Interface mutations in a minibinder against a GntR family regulator

A helical phenylalanine, met by side chains from two helices of an 81-residue minibinder, is the most distinctive residue of this site. The target is a DNA-binding GntR family transcriptional regulator from Actinomycetes, and the sequence used may represent a single domain.

Target sequence: MRVRTRSPEEILEIYEARIALEATAAAGAAQRRSDFDLVRLARVHKSMIATASSDPAAMAEANRAVHEAIWAASHNGTIVDLLTRLNNHLTRYPQTTLSAPGRWDEAIAEHAEIIDAIGGRDADRAYGLAREHMTKARELRLRIYADTPDA

Starting binder: SPNMSLNEFKNRGINILVYAGERGYTVEELRKVIEEILKRLEEFKEEKKRAGKPISEEDFQGTAEDLKETFEDLVKLVKKR

The predicted pose of the binder on its target:
Amino acid sequence: MRVRTRSPEEILEIYEARIALEATAAAGAAQRRSDFDLVRLARVHKSMIATASSDPAAMAEANRAVHEAIWAASHNGTIVDLLTRLNNHLTRYPQTTLSAPGRWDEAIAEHAEIIDAIGGRDADRAYGLAREHMTKARELRLRIYADTPDA
Amino acid sequence: SPNMSLNEFKNRGINILVYAGERGYTVEELRKVIEEILKRLEEFKEEKKRAGKPISEEDFQGTAEDLKETFEDLVKLVKKR
């Protein structure tokens, strides 16, 4: 089934919103996470580490699971709903930024730092780390658009 | 989507277990939950085999181990309450 592709401008608009909301979710997670949330975060991160970096679909699924676990740990259902809707708009895009050289290992390390900040209840650190993580994702998305011919 | 992946199955199982722990399930109740998840994993494996997309034994066992380890971590938290 074919879906309408997003313009570069629409994708950048989605990333602007994601950067703000994901940073807020990470800060909220640091403030409101339970010990049960930490179990989930550790398990999805371990699963990401174990995922083969030669399988882009599995990589995208593992990465999404970590992000969703962070959002859930915020215990802000409105932020979770908004981020889910924004992420669904991006699932129509065929390329993943995670396949860029070195990015997979870098993302795993960035997730570890965010999870550590959440575990320590350091909201300001969680915010900044998540913001930087998402800003790097936006920068890589821009490179993919710049290097990919339209139609 | 009619094609749930093994990773999606695992992540849903982790979420179910964590949710149950958060809702105050006892160790016995959590044990019933993991037993049902592992039963459904066997059914999922058979469904994939019948669809011509068999799951490797290594991937199946790794998924079962991750789910069991999640259960064990949650039991430790429940026993602290």
């Amino acid at each position: 089934m074919r879906v309408r592709t997003r313009s570069p401008e629409e994708i950048l608009e989605i990333y602007e919103a994601r950067i703000a909301l994901e940073a807020t979710a990470a800060a909220g997670a640091a403030q409101r996470r339970s010990d049960f949330d930490l179990v989930r975060l550790a398990r999805v991160h371990k699963s990401m580490i174990a995922t083969a970096s030669s399988d882009p679909a599995a990589m995208a699924e593992a990465n999404r699971a970590v992000h969703e676990a962070i959002w859930a740990a915020s215990h802000n259902g409105t932020i979770v709903d908004l981020l889910t809707r924004l992420n669904n708009h991006l699932t129509r895009y065929p390329q993943t930024t995670l396949s860029a050289p070195g990015r997979w290992d870098e993302a795993i390390a960035e997730h570890a730092e965010i999870i550590d900040a959440i575990g320590g209840r350091d909201a300001d650190r969680a915010y900044g780390l998540a913001r930087e993580h998402m800003t790097k994702a936006r920068e890589l998305r821009l490179r993919i658009y710049a290097d990919t011919p339209d139609a | 989507s009619p094609n749930m992946s093994l990773n999606e199955f695992k992540n849903r199982g982790i979420n179910i277990l964590v949710y149950a722990g958060e809702r105050g399930y006892t160790v016995e109740e959590l044990r019933k939950v993991i037993e049902e998840i592992l039963k459904r994993l066997e059914e999922f494996k058979e469904e994939k085999k019948r669809a011509g997309k068999p799951i490797s034994e290594e991937d199946f066992q790794g998924t079962a181990e991750d789910l069991k380890e999640t259960f064990e971590d949650l039991v430790k938290l429940v026993k602290k309450r």

In the starting complex, that phenylalanine, target Phe36, touches Val18 and Glu22 of binder helix 1 and Leu74, Leu77 and Val78 of helix 3. Binder Glu69 and Asp73 form salt bridges with target Arg43, and the binder's N-terminal end lies by target Glu61. All structures are predictions, and every change in binding is computed from them rather than measured. Each design is made from, and compared with, the best design so far, called the incumbent.

(1) Binder Val18 to Ile, in helix 1, is predicted to be deleterious. Both side chains rest against target Phe36 and Arg40, but neighbouring contacts rearrange. Among other changes, binder Ile14 leaves Arg40, binder Glu22 loses its hydrogen bond to target Ser34, and binder Asp66 replaces Asp73 as a partner of Arg43. The extra carbon may displace the helix.

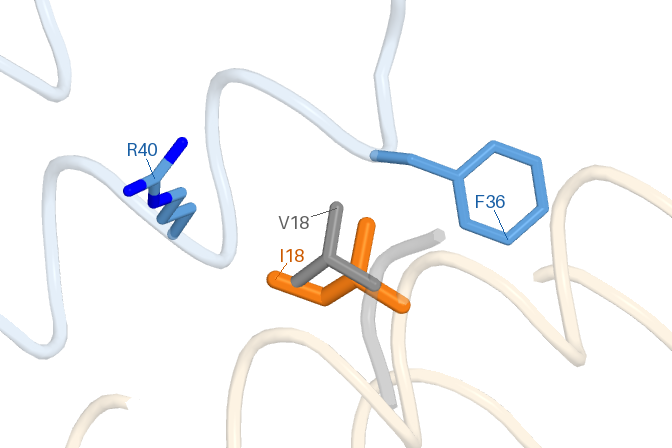
Binder Val18 to Ile beside target Phe36 and Arg40, with the old side chain in gray, the new one in orange and target residues in blue. These views use one predicted model apiece and draw its polar contacts as dashes; the discussion ignores those that don't recur across predictions.

(2) Binder Glu22 to Asn, in helix 1, is predicted to boost binding greatly. The glutamate hydrogen-bonds to target Ser34 and touches Phe36, but holds its negative charge close to target Asp37. Asparagine gives up the ring contact and hydrogen-bonds to both Ser34 and Asp37, so its neutral amide probably turns a repulsion into an attraction. This design becomes the incumbent.

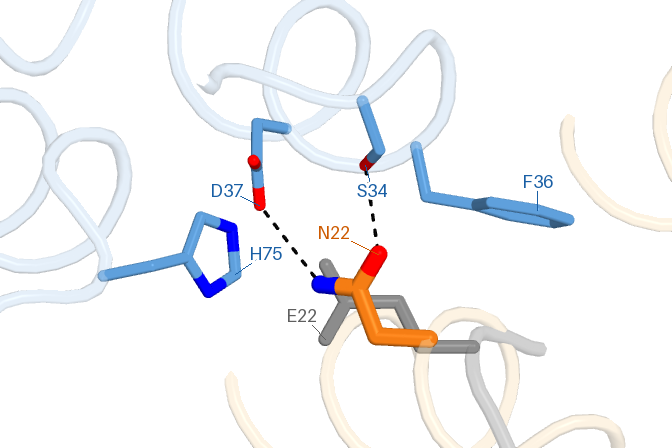
Binder Glu22 to Asn, with target Ser34, Phe36, Asp37 and His75.

(3) With binder Val18 to Phe, predicted affinity decreases sharply. Valine fits against target Phe36 and Arg40, whereas the mutant cannot be placed reliably, leaving no new contacts to interpret. An aromatic ring is plausibly too bulky here.

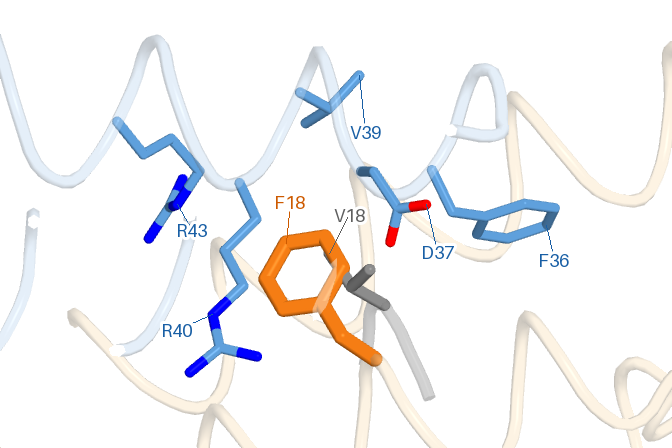
Binder Val18 to Phe, with target Phe36, Asp37, Val39, Arg40 and Arg43.

(4) Binder Asn11 to Arg, in helix 1, is predicted to diminish binding. Asparagine only grazes target Val44 and Ala65. Arginine lies along target Glu61 and Ala65 and forms a salt bridge with the former, while binder Asn15 loses its packing against target Arg40. The new ion pair may not repay the cost of ordering and desolvating a long, charged side chain.

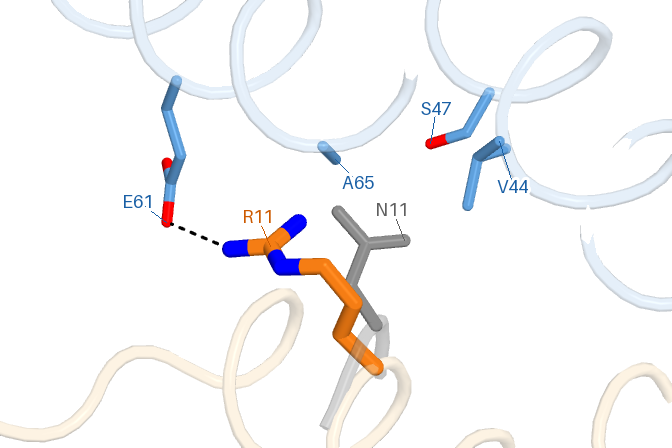
Binder Asn11 to Arg, with target Val44, Ser47, Glu61 and Ala65.

(5) On mutation of binder Glu8 to Lys, in helix 1, the modelled interface deteriorates. The like-charge pairing with target Glu61 disappears, but lysine hardly reaches that residue and forms no salt bridge. Binder Asn15 also loses its hydrogen bond and packing with target Arg40, which may outweigh any electrostatic relief.

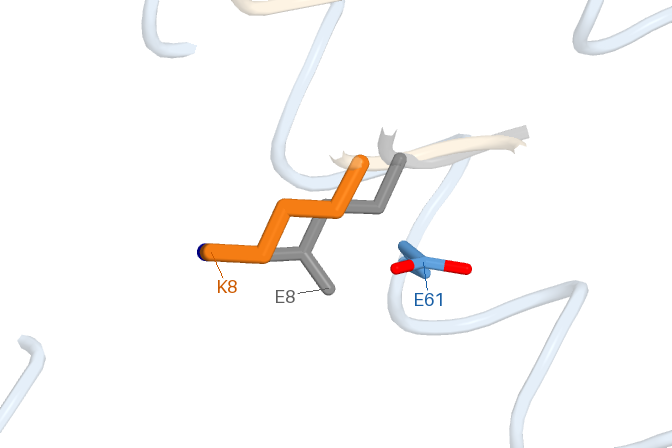
Binder Glu8 to Lys, with target Glu61.

(6) With binder Asn15 to Asp, in helix 1, predicted affinity increases. The side chain still lies against target Arg40, and its hydrogen bond to that residue becomes a salt bridge. The gain likely comes from adding a complementary charge with almost no change in shape. Asp15 joins Asn22 in the incumbent.

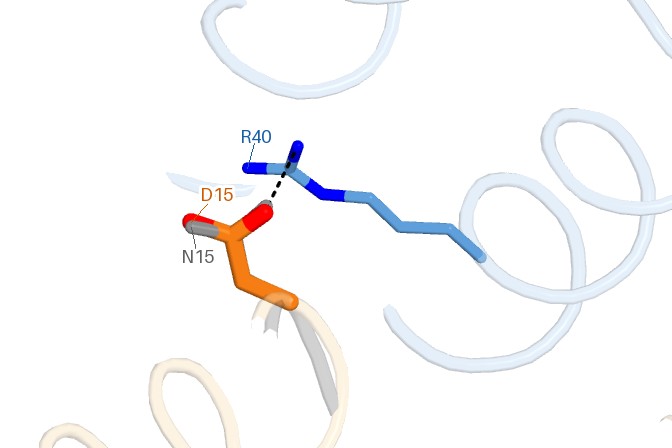
Binder Asn15 to Asp, with target Arg40.

(7) Binder Glu8 to Val is predicted to be neutral. Valine keeps contact with target Glu61 without the like charge, and a salt bridge to target Arg43 passes from binder Asp73 to Asp66. Together with the lysine result, this suggests that repulsion at position 8 costs little. Glu8 is retained.

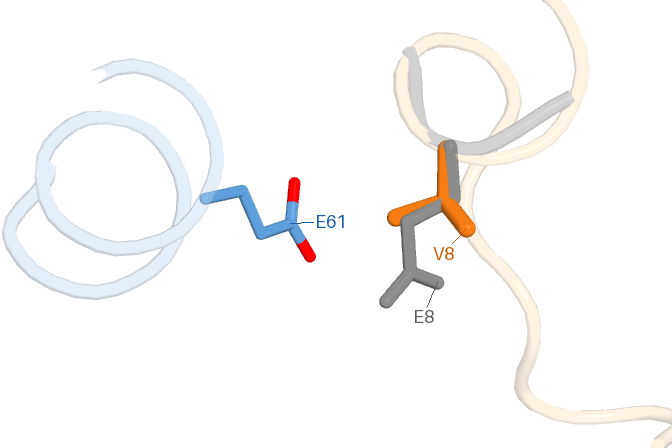
Binder Glu8 to Val, with target Glu61.

(8) Binder Val18 to Ile, now alongside Asp15 and Asn22, is predicted to be strongly deleterious. Isoleucine reaches target Val39 as well as Phe36 and Arg40, and binder Asn7 gains a hydrogen bond to target Ser47. However, binder Asp15 loses its packing against Arg40, suggesting that added bulk disturbs the neighbouring fit.

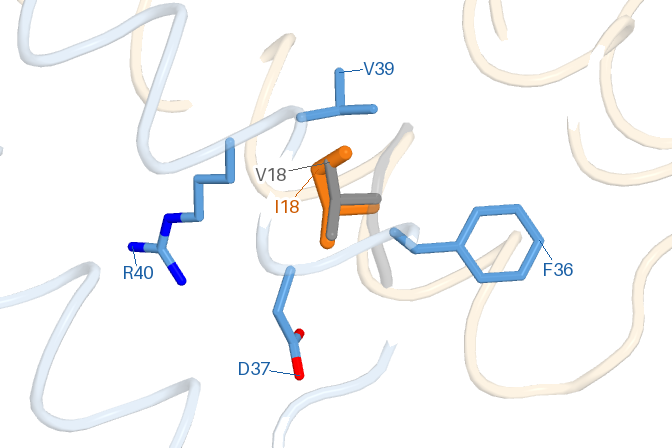
Binder Val18 to Ile, with target Phe36, Asp37, Val39 and Arg40.

(9) Binder Ser5 to Ala, in the N-terminal loop, leaves predicted affinity essentially unchanged. The hydrogen bond to target Glu61 is lost, and alanine has no persistent partner. New contacts of binder Met4 with target Ala57 and Glu61, and of binder Asn11 with target Ala65, may compensate. The incumbent stands.

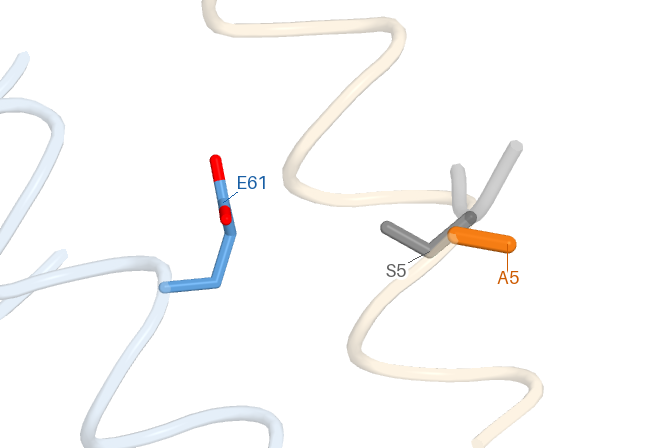
Binder Ser5 to Ala, with target Glu61.

(10) Binder Arg81 to Met, at the C-terminus, is predicted to be neutral. Either side chain leans on target Phe36, so the positive charge appears dispensable. The mutation is not carried forward.

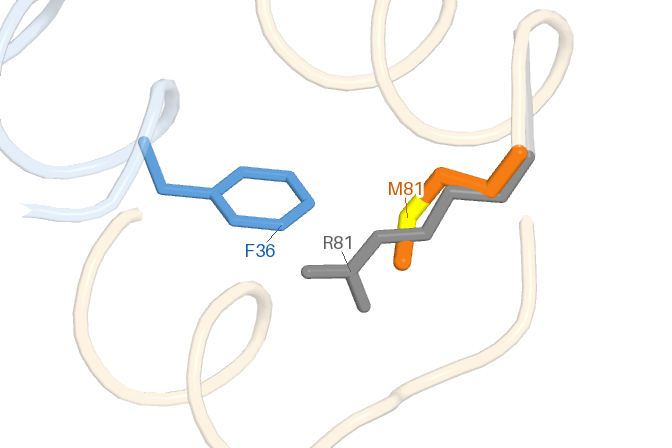
Binder Arg81 to Met, with target Phe36.

(11) With binder Asn22 to Ile, the modelled interface deteriorates markedly. Isoleucine touches target Phe36 but cannot keep the hydrogen bonds to target Ser34 and Asp37. Nonpolar contact seems a poor substitute at this polar edge of the site.

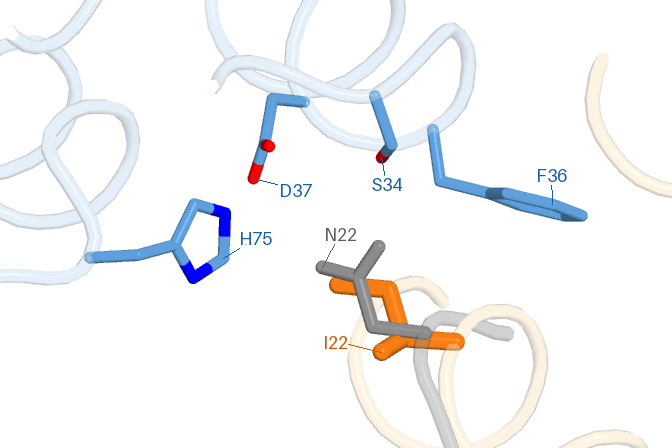
Binder Asn22 to Ile, with target Ser34, Phe36, Asp37 and His75.

(12) Binder Asn11 to Tyr is predicted to be beneficial. Where asparagine makes only glancing contact, tyrosine spreads over target Val44, Ser47, Glu61, Ala62 and Ala65. Its broad, rigid ring probably suits this patch of mostly small side chains, enough to offset the contacts that binder Ile14 and Thr70 lose with target Arg43. This design becomes the incumbent.

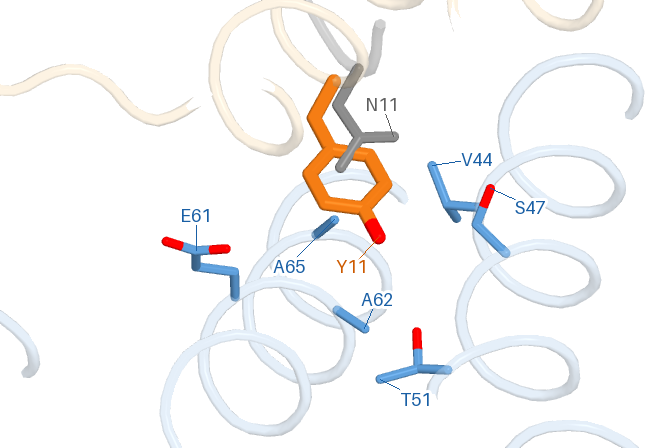
Binder Asn11 to Tyr, with target Val44, Ser47, Thr51, Glu61, Ala62 and Ala65.

(13) Binder Tyr11 to Met is predicted to diminish binding severely. Methionine keeps target Val44, Ser47 and Ala65 but misses Glu61 and Ala62. Binder Ile14 and Thr70 regain target Arg43, and binder Asn7 replaces Lys10 in hydrogen bonding to Ser47. These shifts apparently cannot make up for the ring's wider coverage.

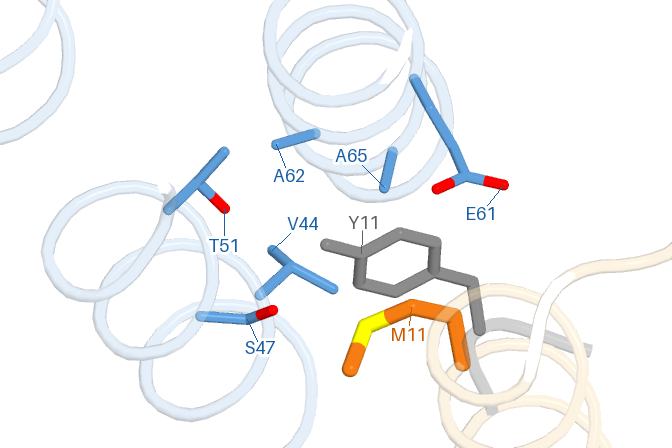
Binder Tyr11 to Met, with target Val44, Ser47, Thr51, Glu61, Ala62 and Ala65.

(14) With binder Val18 to Leu, predicted affinity decreases steeply. Leucine adds target Val39 to the contacts with Phe36 and Arg40, and binder Tyr11 gains a hydrogen bond to target Ser47, but binder Ile14 separates from Arg40. As with isoleucine and phenylalanine, excess size is the likely cause.

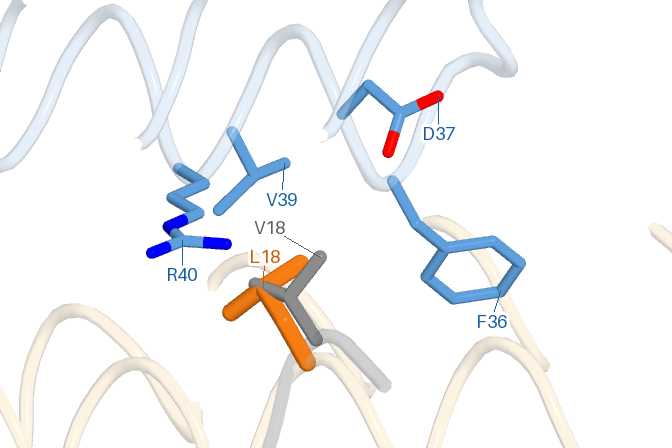
Binder Val18 to Leu, with target Phe36, Asp37, Val39 and Arg40.

(15) Binder Val78 to Met, in helix 3, is predicted to be neutral. Both residues meet target Phe36, so this position seems to have room for a longer chain. Added contacts of binder Asn22 with Phe36, and of binder Ile14 and Glu69 with target Arg43, bring no net gain. Val78 is retained.

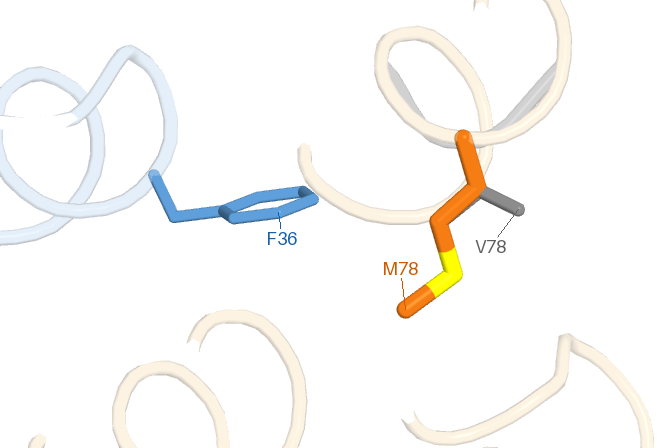
Binder Val78 to Met, with target Phe36.

(16) Binder Asp66 to Met, in helix 3, leaves predicted affinity about the same. Methionine settles against target Ser47, which aspartate merely brushes. Binder Tyr11 gains a hydrogen bond to Ser47, and binder Glu69 a backbone hydrogen bond with target Arg43. The contacts do not explain the lack of benefit, and the incumbent stands.

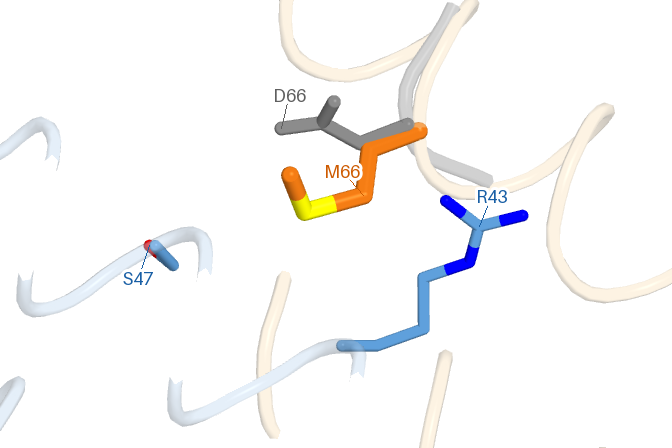
Binder Asp66 to Met, with target Arg43 and Ser47.

The best design overall is design 12, which combines Asn11 to Tyr, Asn15 to Asp and Glu22 to Asn. Its interface is modelled with confidence, and its predicted binding is far better than that of the start.

Final binder: SPNMSLNEFKYRGIDILVYAGNRGYTVEELRKVIEEILKRLEEFKEEKKRAGKPISEEDFQGTAEDLKETFEDLVKLVKKR

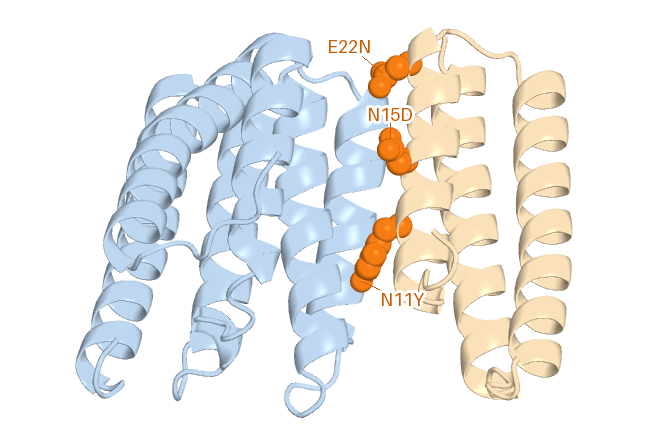
The whole final complex, with the target in pale blue, the binder in pale orange and side chains that differ from the start as orange spheres.

Against this target, the predictions favor a helix 1 matched to each local patch: a broad aromatic ring at binder position 11, a carboxylate at 15 to pair with target Arg40, a compact valine at 18 against Phe36 and Arg40, and a neutral amide at 22 for target Ser34 and Asp37. In helix 3, binder Leu74, Leu77 and Val78 supply nonpolar contact with Phe36, while Glu69 and Asp73 pair with target Arg43, although of these only position 78 is varied.

The predictions disfavor larger side chains at binder position 18, glutamate or isoleucine at 22, long flexible residues such as arginine or methionine at 11, and lysine at 8. They tolerate valine at 8 and the mutations tried at 5, 66, 78 and 81. An added contact or salt bridge does not by itself ensure a predicted gain, so each mutation is best judged together with the contacts it displaces.